# Fitting a nanobody to a Chitinophaga DUF4105 protein

How do you grip a surface made largely of loops, where oily side chains sit among exposed backbone groups and scattered charges? Covering the oily parts is usually favorable, but any polar group that loses its water needs a new partner. That is the problem posed by this site on a DUF4105 domain-containing protein from Chitinophaga, and the binder facing it is a 125-residue nanobody. Every structure and binding effect here is a computed prediction, not a measurement.

The target: MRCLLFLLLPLSAFSQTPTVHVIVALCDNANQGIVKVPARIGNGQDPANNLYWGCGYGVKTFLKKQPEWQFLRLIQHPKPYIPERIIFKHRTTGVHLVADAYDGAYMKTALTDFLQYAGGHQKHRIENIPAGGEARLICFVGHNGLMDFSLAQFPRKTDTLKREVAIFACASRPYFYDAIRQTGATPLIWTTHLLSPEAYTLDAMLDSWLKKEPHAVTHEKVAQAYHQYQRCGLKGARRLFATGW

The starting nanobody: EVQLVESGGGVVQPGGSLRLSCAASGFTVSKSIMSWVRQAPGKGPEWVSSILPRKDVTLYADSVKGRFTISRDNSKNTLYLQMNSLRPEDTALYYCARDAIFLRRFLEWWLSEHSSQGTLVTVSS

This is the structural model for those sequences.
Amino acid sequence: MRCLLFLLLPLSAFSQTPTVHVIVALCDNANQGIVKVPARIGNGQDPANNLYWGCGYGVKTFLKKQPEWQFLRLIQHPKPYIPERIIFKHRTTGVHLVADAYDGAYMKTALTDFLQYAGGHQKHRIENIPAGGEARLICFVGHNGLMDFSLAQFPRKTDTLKREVAIFACASRPYFYDAIRQTGATPLIWTTHLLSPEAYTLDAMLDSWLKKEPHAVTHEKVAQAYHQYQRCGLKGARRLFATGW
Amino acid sequence: EVQLVESGGGVVQPGGSLRLSCAASGFTVSKSIMSWVRQAPGKGPEWVSSILPRKDVTLYADSVKGRFTISRDNSKNTLYLQMNSLRPEDTALYYCARDAIFLRRFLEWWLSEHSSQGTLVTVSS
Repeated sequence: MRCLLFLLLPLSAFSQTPTVHVIVALCDNANQGIVKVPARIGNGQDPANNLYWGCGYGVKTFLKKQPEWQFLRLIQHPKPYIPERIIFKHRTTGVHLVADAYDGAYMKTALTDFLQYAGGHQKHRIENIPAGGEARLICFVGHNGLMDFSLAQFPRKTDTLKREVAIFACASRPYFYDAIRQTGATPLIWTTHLLSPEAYTLDAMLDSWLKKEPHAVTHEKVAQAYHQYQRCGLKGARRLFATGW
Repeated sequence: EVQLVESGGGVVQPGGSLRLSCAASGFTVSKSIMSWVRQAPGKGPEWVSSILPRKDVTLYADSVKGRFTISRDNSKNTLYLQMNSLRPEDTALYYCARDAIFLRRFLEWWLSEHSSQGTLVTVSS
């Protein structure tokens, strides 16, 4: 009964399950410095067919097929630069996941919002779900836009809350290192090499994070998922991903 | 039109050095992921090294790490590969490539679409 005493404190924030907020920058042949993909899956204004969203290993489609994720709501154009938002609830923990598909031409906006959320900025609620800077795990999925441009300033931490980030983008650790340090967030998963940032690695990381597993276990699960889907060799997959600084 | 012209290959004894060059036109090397890929006789293509845009981030295959150095000269729009301590197994046709995001998965496809001739490196006594 000691856990019930802990739950009886007037801090109702403990009774609120944490939120995962995922920012997906849609793959965009025309507006990003990427190796071009087939036109059908590389249109940054078409979430339904996009490599990172509606395609078979895109965040929307892949997570809808996972039995642990209850689909709640699909929202069209919650902002002009966010064509689509999807909301899931994790069946066993009750944790909400909000995923936003950013128009691929708005990569700078997507990265700015990602870093703002990581620093605790842009706190808001989506249908009473704490979101943005209220989230405890903020994820980025897509092209590493810091290869294409710089940001003049990085957001600083705005509060004392602990947050984690995951950055599924090519070589995200060396490019985001200084930015994440300024936000005060802890890097859970980021990368040291080139990758395909498809949703099975996000899903594997989420499974481990929801079970509150040590970072080393999370890292191994992500590496195993990447190897399973890419058939690239487990040793190489382990080196591709990093946890911590 | 995008063009990549490799040069600097030749015959060298084991332990020797060569510097490969890749002159690029039709795009800006400093704004692109640039890679070296090699194909040994009778073998499939192998990724060797990449340099990423805007930061001095360099990546190497385990087989060449510590011996090879990738670099670029942005004023000449040129990519380089300094190869030291060469071994017989480094014998290959070397290509420079723009783009690398899908190279691990599509390397055979990329090579079939690649228009440059490469530069031959032969390491033998």

Numbering runs sequentially along each chain, without an antibody scheme. Each mutant is built on the best design so far, called the parent.

At the start, the nanobody's first two binding loops, CDR1 and CDR2, meet target M147, and CDR2 also covers P174 and Y175. The long third loop, CDR3, reaches target V35. Binder D62 and R105 form salt bridges with target R239 and E198, respectively.

## V57I/F102P

Against the target, the V57I/F102P mutant is predicted to perform better than the starting design. In CDR2, isoleucine offers one more carbon than valine to the same target rings, P174 and Y175. In CDR3, F102 rests on target V35, whereas P102 meets L194, and neighboring binder L103 gains target Q230.

Proline restricts the backbone and may settle the loop into a useful shape, but either mutation could supply the gain. Both carry forward into the new parent.

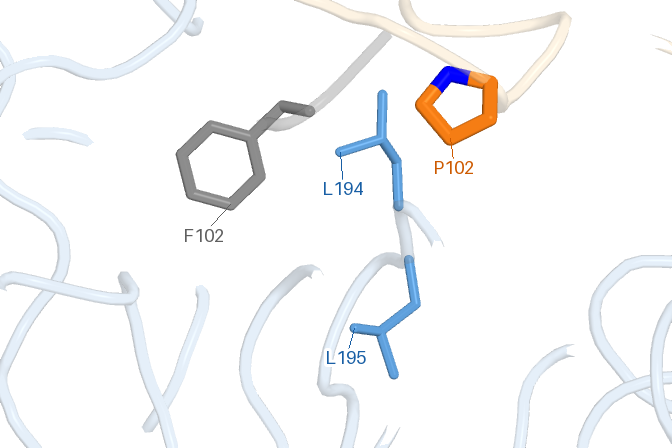
F102P beside target L194 and L195, with the old binder laid onto the new pose; the old side chain is gray, the new one orange and the target blue. Dashes in these pictures mark polar contacts in a single prediction; the text follows the consensus of the predictions, so the two can differ.

## L103Y

When L103Y is introduced, the predicted complex is about as tight as before. The CDR3 leucine lies against target S196 and Q230. Tyrosine keeps S196, gives up Q230 and settles against L195, hydrogen bonding to its backbone. The trade seems to break even, and the parent keeps leucine.

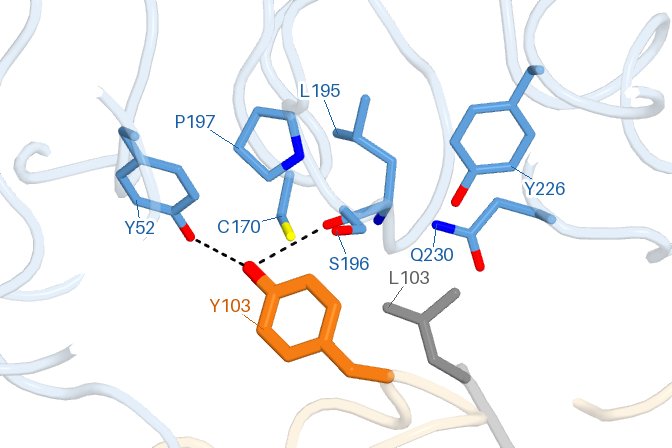
L103Y among target residues including L195, S196, Y226 and Q230.

## L103F/W109S

For L103F/W109S, predicted binding moves neither up nor down. F103 only grazes target L195, leaving leucine's partners S196 and Q230. Farther along CDR3, W109 covers target K36, V37 and P38, while the small serine finds no lasting partner.

New contacts may compensate: binder D99 reaches target G33, A100 makes a backbone-to-backbone hydrogen bond with target V35, and W110 leans on that same valine. Neither mutation is kept.

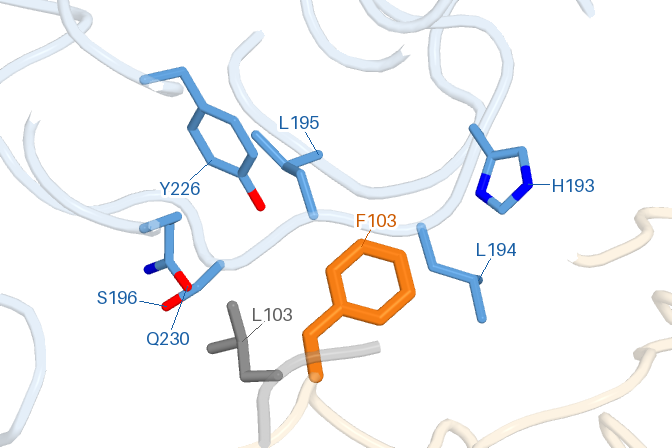
L103F near target L194, L195, S196 and Q230.

## F106Y

In the F106Y mutant, predicted recognition of the target is intact. The CDR3 phenylalanine touches target V37 and L51, whereas tyrosine, with its added hydroxyl, holds no consistent contact. Binder I101 picks up target L194, which may offset the loss. The parent is unchanged.

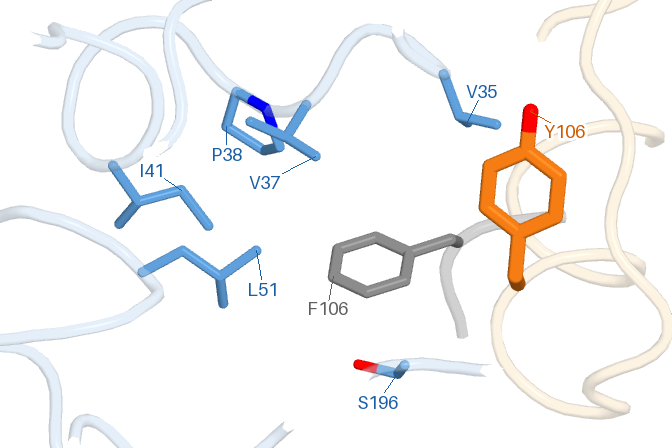
F106Y with target V35, V37, P38, I41 and L51.

## P102L

P102L leaves the binder's expected potency about where it was. Both side chains sit against target L194, although binder L103 loses target Q230 in the mutant. Proline stays, but its rigid ring appears dispensable when another aliphatic group can meet L194.

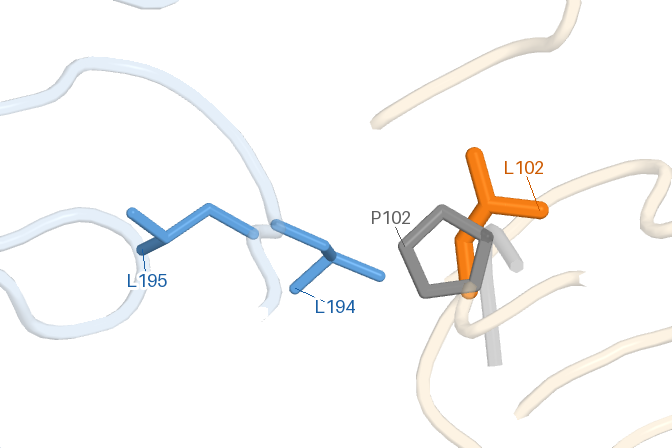
P102L next to target L194 and L195.

## L52M

The L52M mutant is predicted to perform worse than the parent. This CDR2 leucine contacts target M147 and Y175; methionine keeps both and adds L194. The contacts alone do not explain the decline, though a flexible methionine may cost more to hold still than a compact, branched leucine. L52 stays.

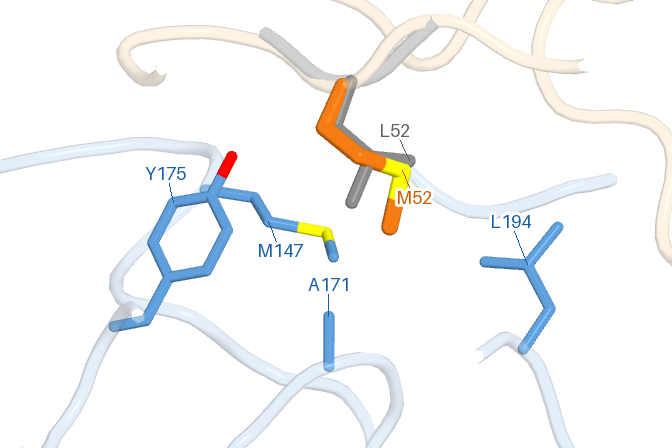
L52M among target M147, A171, Y175 and L194.

## P53V/L59Q

With P53V/L59Q, the modelled complex is weaker. In CDR2, V53 preserves proline's backbone hydrogen bond to target Y175 but loses M147. At the loop's far end, Q59 still touches target H193 but exchanges leucine's nonpolar contact with L194 for a hydrogen bond to its backbone.

Binder L52 gains target L194, while binder W47, R54 and L103 lose their packing against H193, S150 and Q230, respectively. The new hydrogen bond may not repay this scattered loosening. The mutations' effects cannot be separated, and both are dropped.

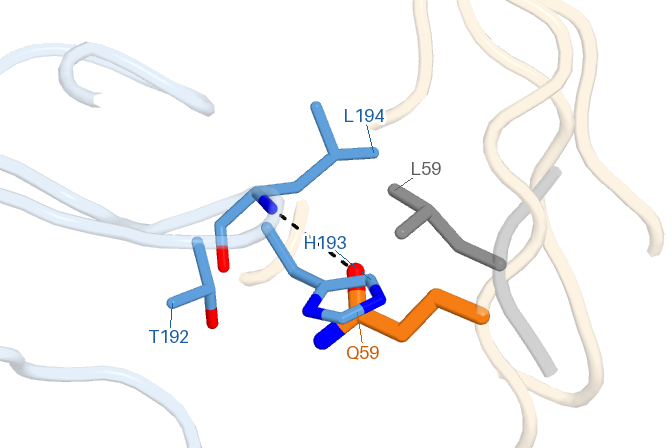
L59Q beside target T192, H193 and L194.

## P53I

For P53I, the computed trend in binding is flat. Like proline, isoleucine touches target M147 and bonds through its backbone to Y175. The position evidently accepts another nonpolar side chain that preserves these interactions, though the parent keeps proline.

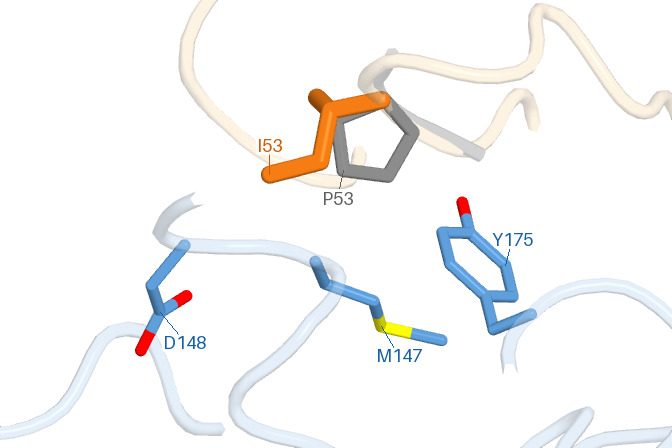
P53I with target M147, D148 and Y175.

## L52F/W109M

In the L52F/W109M mutant, predicted recognition is poorer. F52 retains target M147 and Y175 and extends to A171 and H193, while M109 abandons tryptophan's patch on K36, V37 and P38. The pose shifts, with binder L59 losing target L194 and binder D99 losing I34.

A bulky ring at 52 may push the nanobody out of register. That would fit the earlier tolerance of serine at 109, but neither mutation is tested alone. The parent stands.

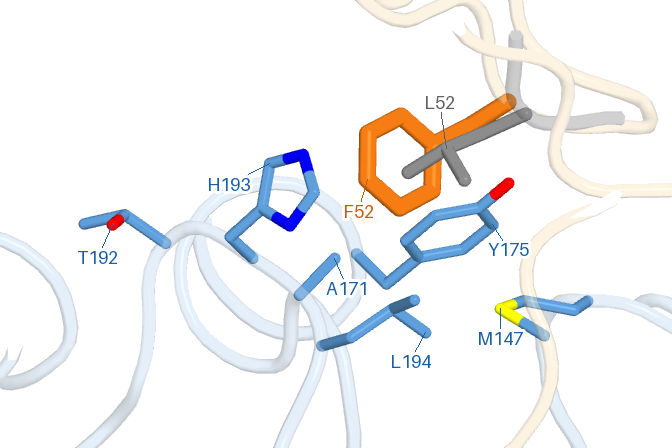
L52F among target residues including M147, A171, Y175 and H193.

## I57L

I57L makes the binder neither more nor less potent in the prediction. Both isomers lie against target P174 and Y175, suggesting that this patch cares little about where the side chain branches. Isoleucine is retained.

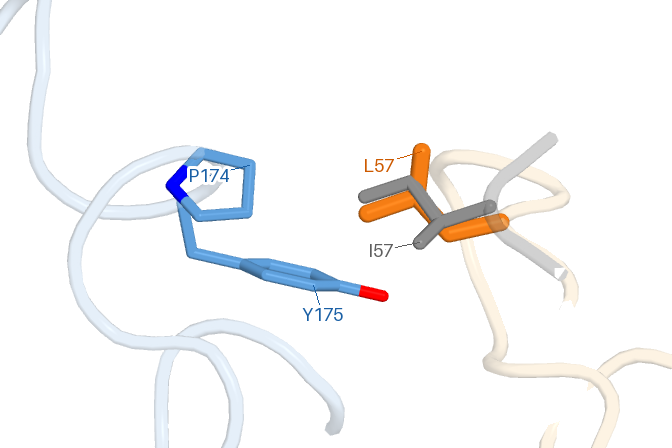
I57L against target P174 and Y175.

## S32R/W109I

Against the target, S32R/W109I is predicted to outperform the parent. In CDR1, serine has no regular partner, but the longer arginine reaches target G33, a packing contact with no salt bridge involved. I109 merely brushes P38 in place of tryptophan's spread over K36, V37 and P38, and binder F106 loses target L51.

Arginine's reach is a plausible source of the gain, though the pair does not isolate it. Both mutations enter the new parent.

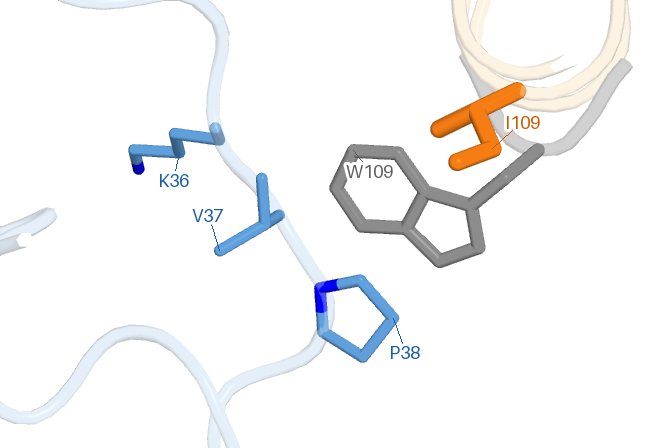
W109I beside target K36, V37 and P38.

## I109Y

When I109Y is introduced, the predicted complex is tighter. Where isoleucine only skims target P38, tyrosine rests against both V37 and P38. Aromatic faces pair well with proline rings, so better coverage of this nonpolar stretch is a likely explanation. This single mutation carries forward into the parent.

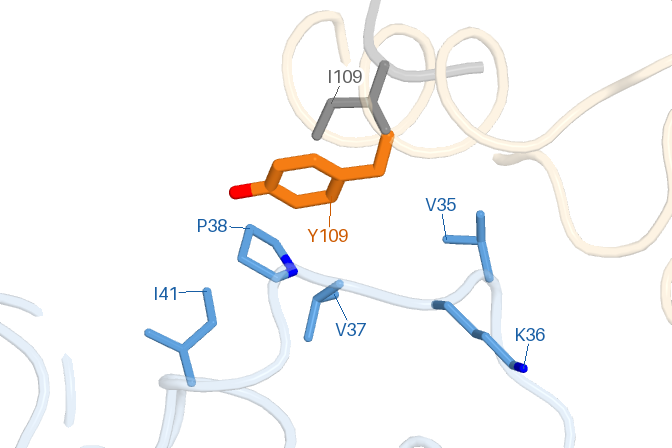
I109Y with target V35, K36, V37, P38 and I41.

## K55G

For K55G, predicted binding heads sharply downward. The CDR2 lysine lies along target P174 and Y175, a reminder that its charged tip sits on a long hydrocarbon stem. Glycine loses that contact, and binder R32 also lets go of target G33. Lost packing and a floppier loop could both contribute. Lysine stays.

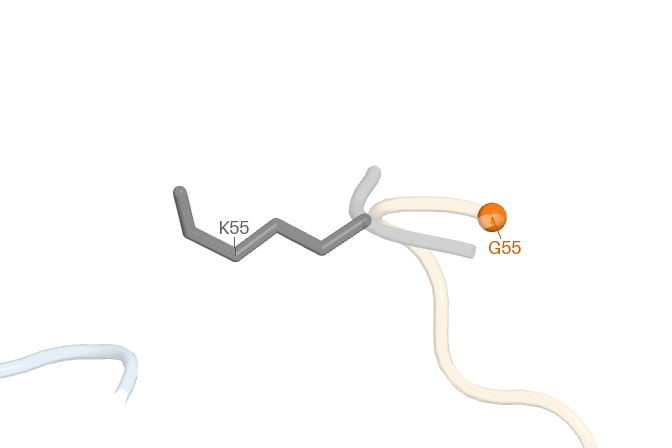
K55G, with the old binder laid onto the new pose and no target residue near enough to draw.

## I101E

In the I101E mutant, modelled recognition is far poorer. The CDR3 isoleucine touches target L194, while glutamate sits against V35. Binder D99 gains a backbone hydrogen bond with V35, and binder Y109 and W110 reach target K36 and V35, respectively, but R32 loses G33.

The likely cost is stripping water from a carboxylate in nonpolar surroundings, which the added contacts apparently cannot cover. The parent keeps I101.

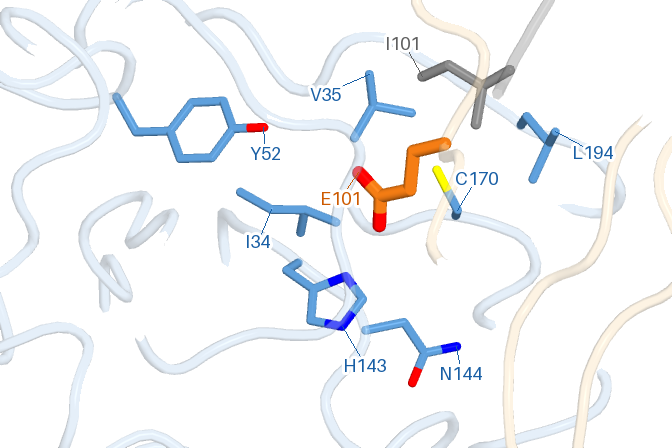
I101E among target residues including I34, V35, C170 and L194.

## I33R/L59V

I33R/L59V renders the binder much less potent in the prediction. In CDR1, I33 rests on target M147, whereas arginine leaves it for L194. V59 retains leucine's partners, H193 and L194. Binder W47, Y109 and W110 gain target L194, K36 and V35, respectively.

Placing a charge among nonpolar residues while leaving M147 looks the likelier problem, but the shorter valine may also contribute. Neither mutation is kept.

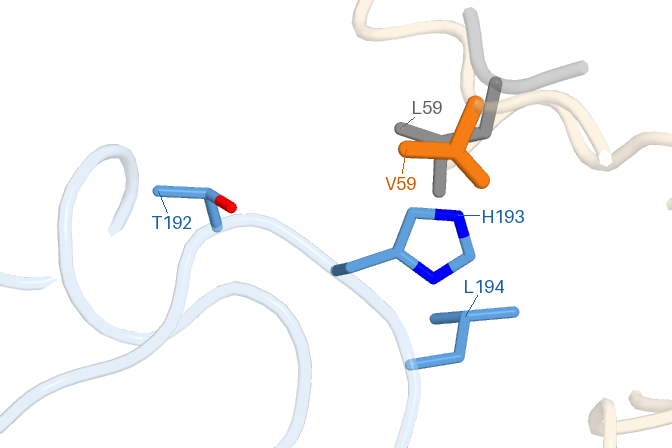
L59V next to target T192, H193 and L194.

## L103E

The L103E mutant is expected to perform worse than the parent. Leucine here touches target L195, S196 and Q230. Glutamate keeps only S196, adding a hydrogen bond to it, and brings its negative charge close to target E198.

Elsewhere, binder F106 gains target P38 and I41, and Y109 gains K36, while binder R32 and I57 lose G33 and Y175. Since uncharged replacements at 103 are tolerated in an earlier parent, repulsion is a reasonable explanation. Leucine stays.

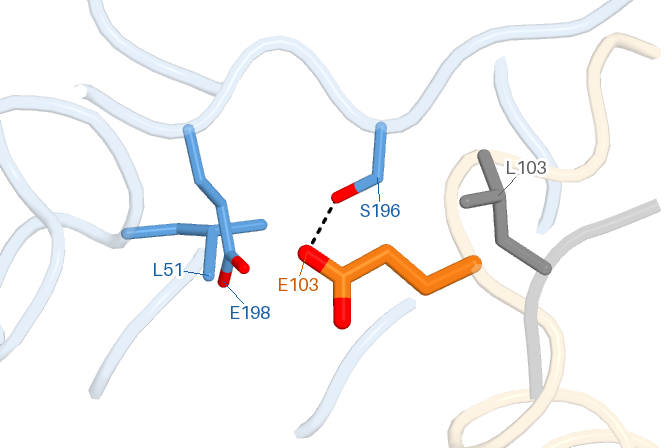
L103E near target L51, S196 and E198, with the old binder laid onto the new pose.

## R32H/T58K

With R32H/T58K, computed binding falls steeply. The shorter histidine loses arginine's contact with target G33. At CDR2 position 58, neither threonine nor lysine consistently touches the target. These contacts hardly account for so large a drop, and an indirect effect of K58 remains possible. Both mutations are dropped.

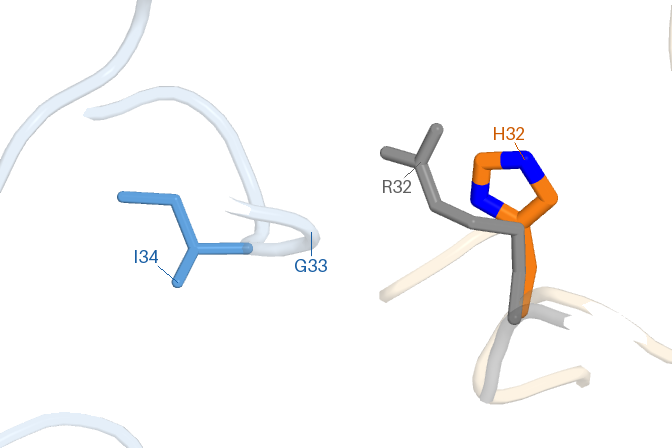
R32H beside target G33 and I34.

## S32R/V57I/F102P/W109Y

The overall best is the parent established by I109Y, which differs from the start by S32R/V57I/F102P/W109Y. It is predicted to bind far better than the starting nanobody, and its interface is modelled with confidence.

Its sequence: EVQLVESGGGVVQPGGSLRLSCAASGFTVSKRIMSWVRQAPGKGPEWVSSILPRKDITLYADSVKGRFTISRDNSKNTLYLQMNSLRPEDTALYYCARDAIPLRRFLEYWLSEHSSQGTLVTVSS

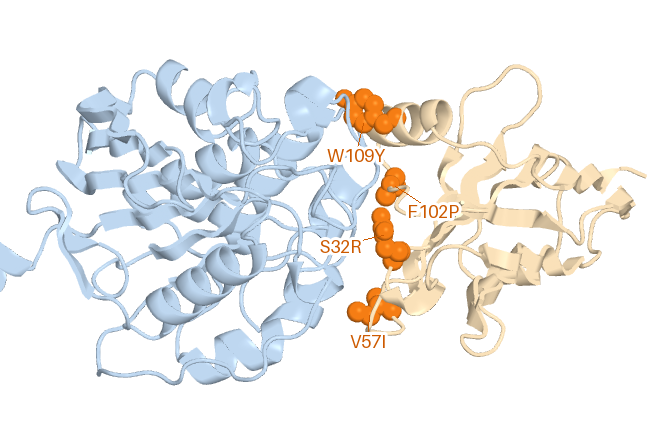
The whole final complex, with the target pale blue, the binder pale orange and the side chains that differ from the start as orange spheres.

## What this target wants from a binder

The predictions favor close nonpolar coverage of target M147, P174 and Y175, supplied by binder I33, L52, P53, K55 and I57. Leucine is preferred to methionine at 52, and lysine strongly preferred to glycine at 55. There is more freedom at 53, which accepts isoleucine, and at 57, which accepts leucine.

Next door, binder W47 and L59 cover target H193, while L52, L59, I101 and P102 gather around target L194. Aliphatic side chains suit that cluster, with proline or leucine serving at 102. Position 103 takes leucine or an uncharged aromatic. Along the target loop from G33 to P38, the favored design uses the reach of R32 and the rings of F106 and Y109, with tyrosine ahead of isoleucine at 109.

Polar contacts complete the modelled interface: binder R54 hydrogen bonds to target S150 and the backbone of L146, D62 pairs with target R239, and R105 engages target S196 and E198. These binder positions are never mutated, so their individual worth is untested.

The predictions argue against glutamate at 101 or 103 and glycine at 55. Evidence from paired mutations also counsels caution with arginine at 33, phenylalanine at 52, glutamine at 59 and the R32H/T58K combination. Several weaker mutants gain contacts, so the better guide is whether each side chain matches the shape and polarity of the patch it covers.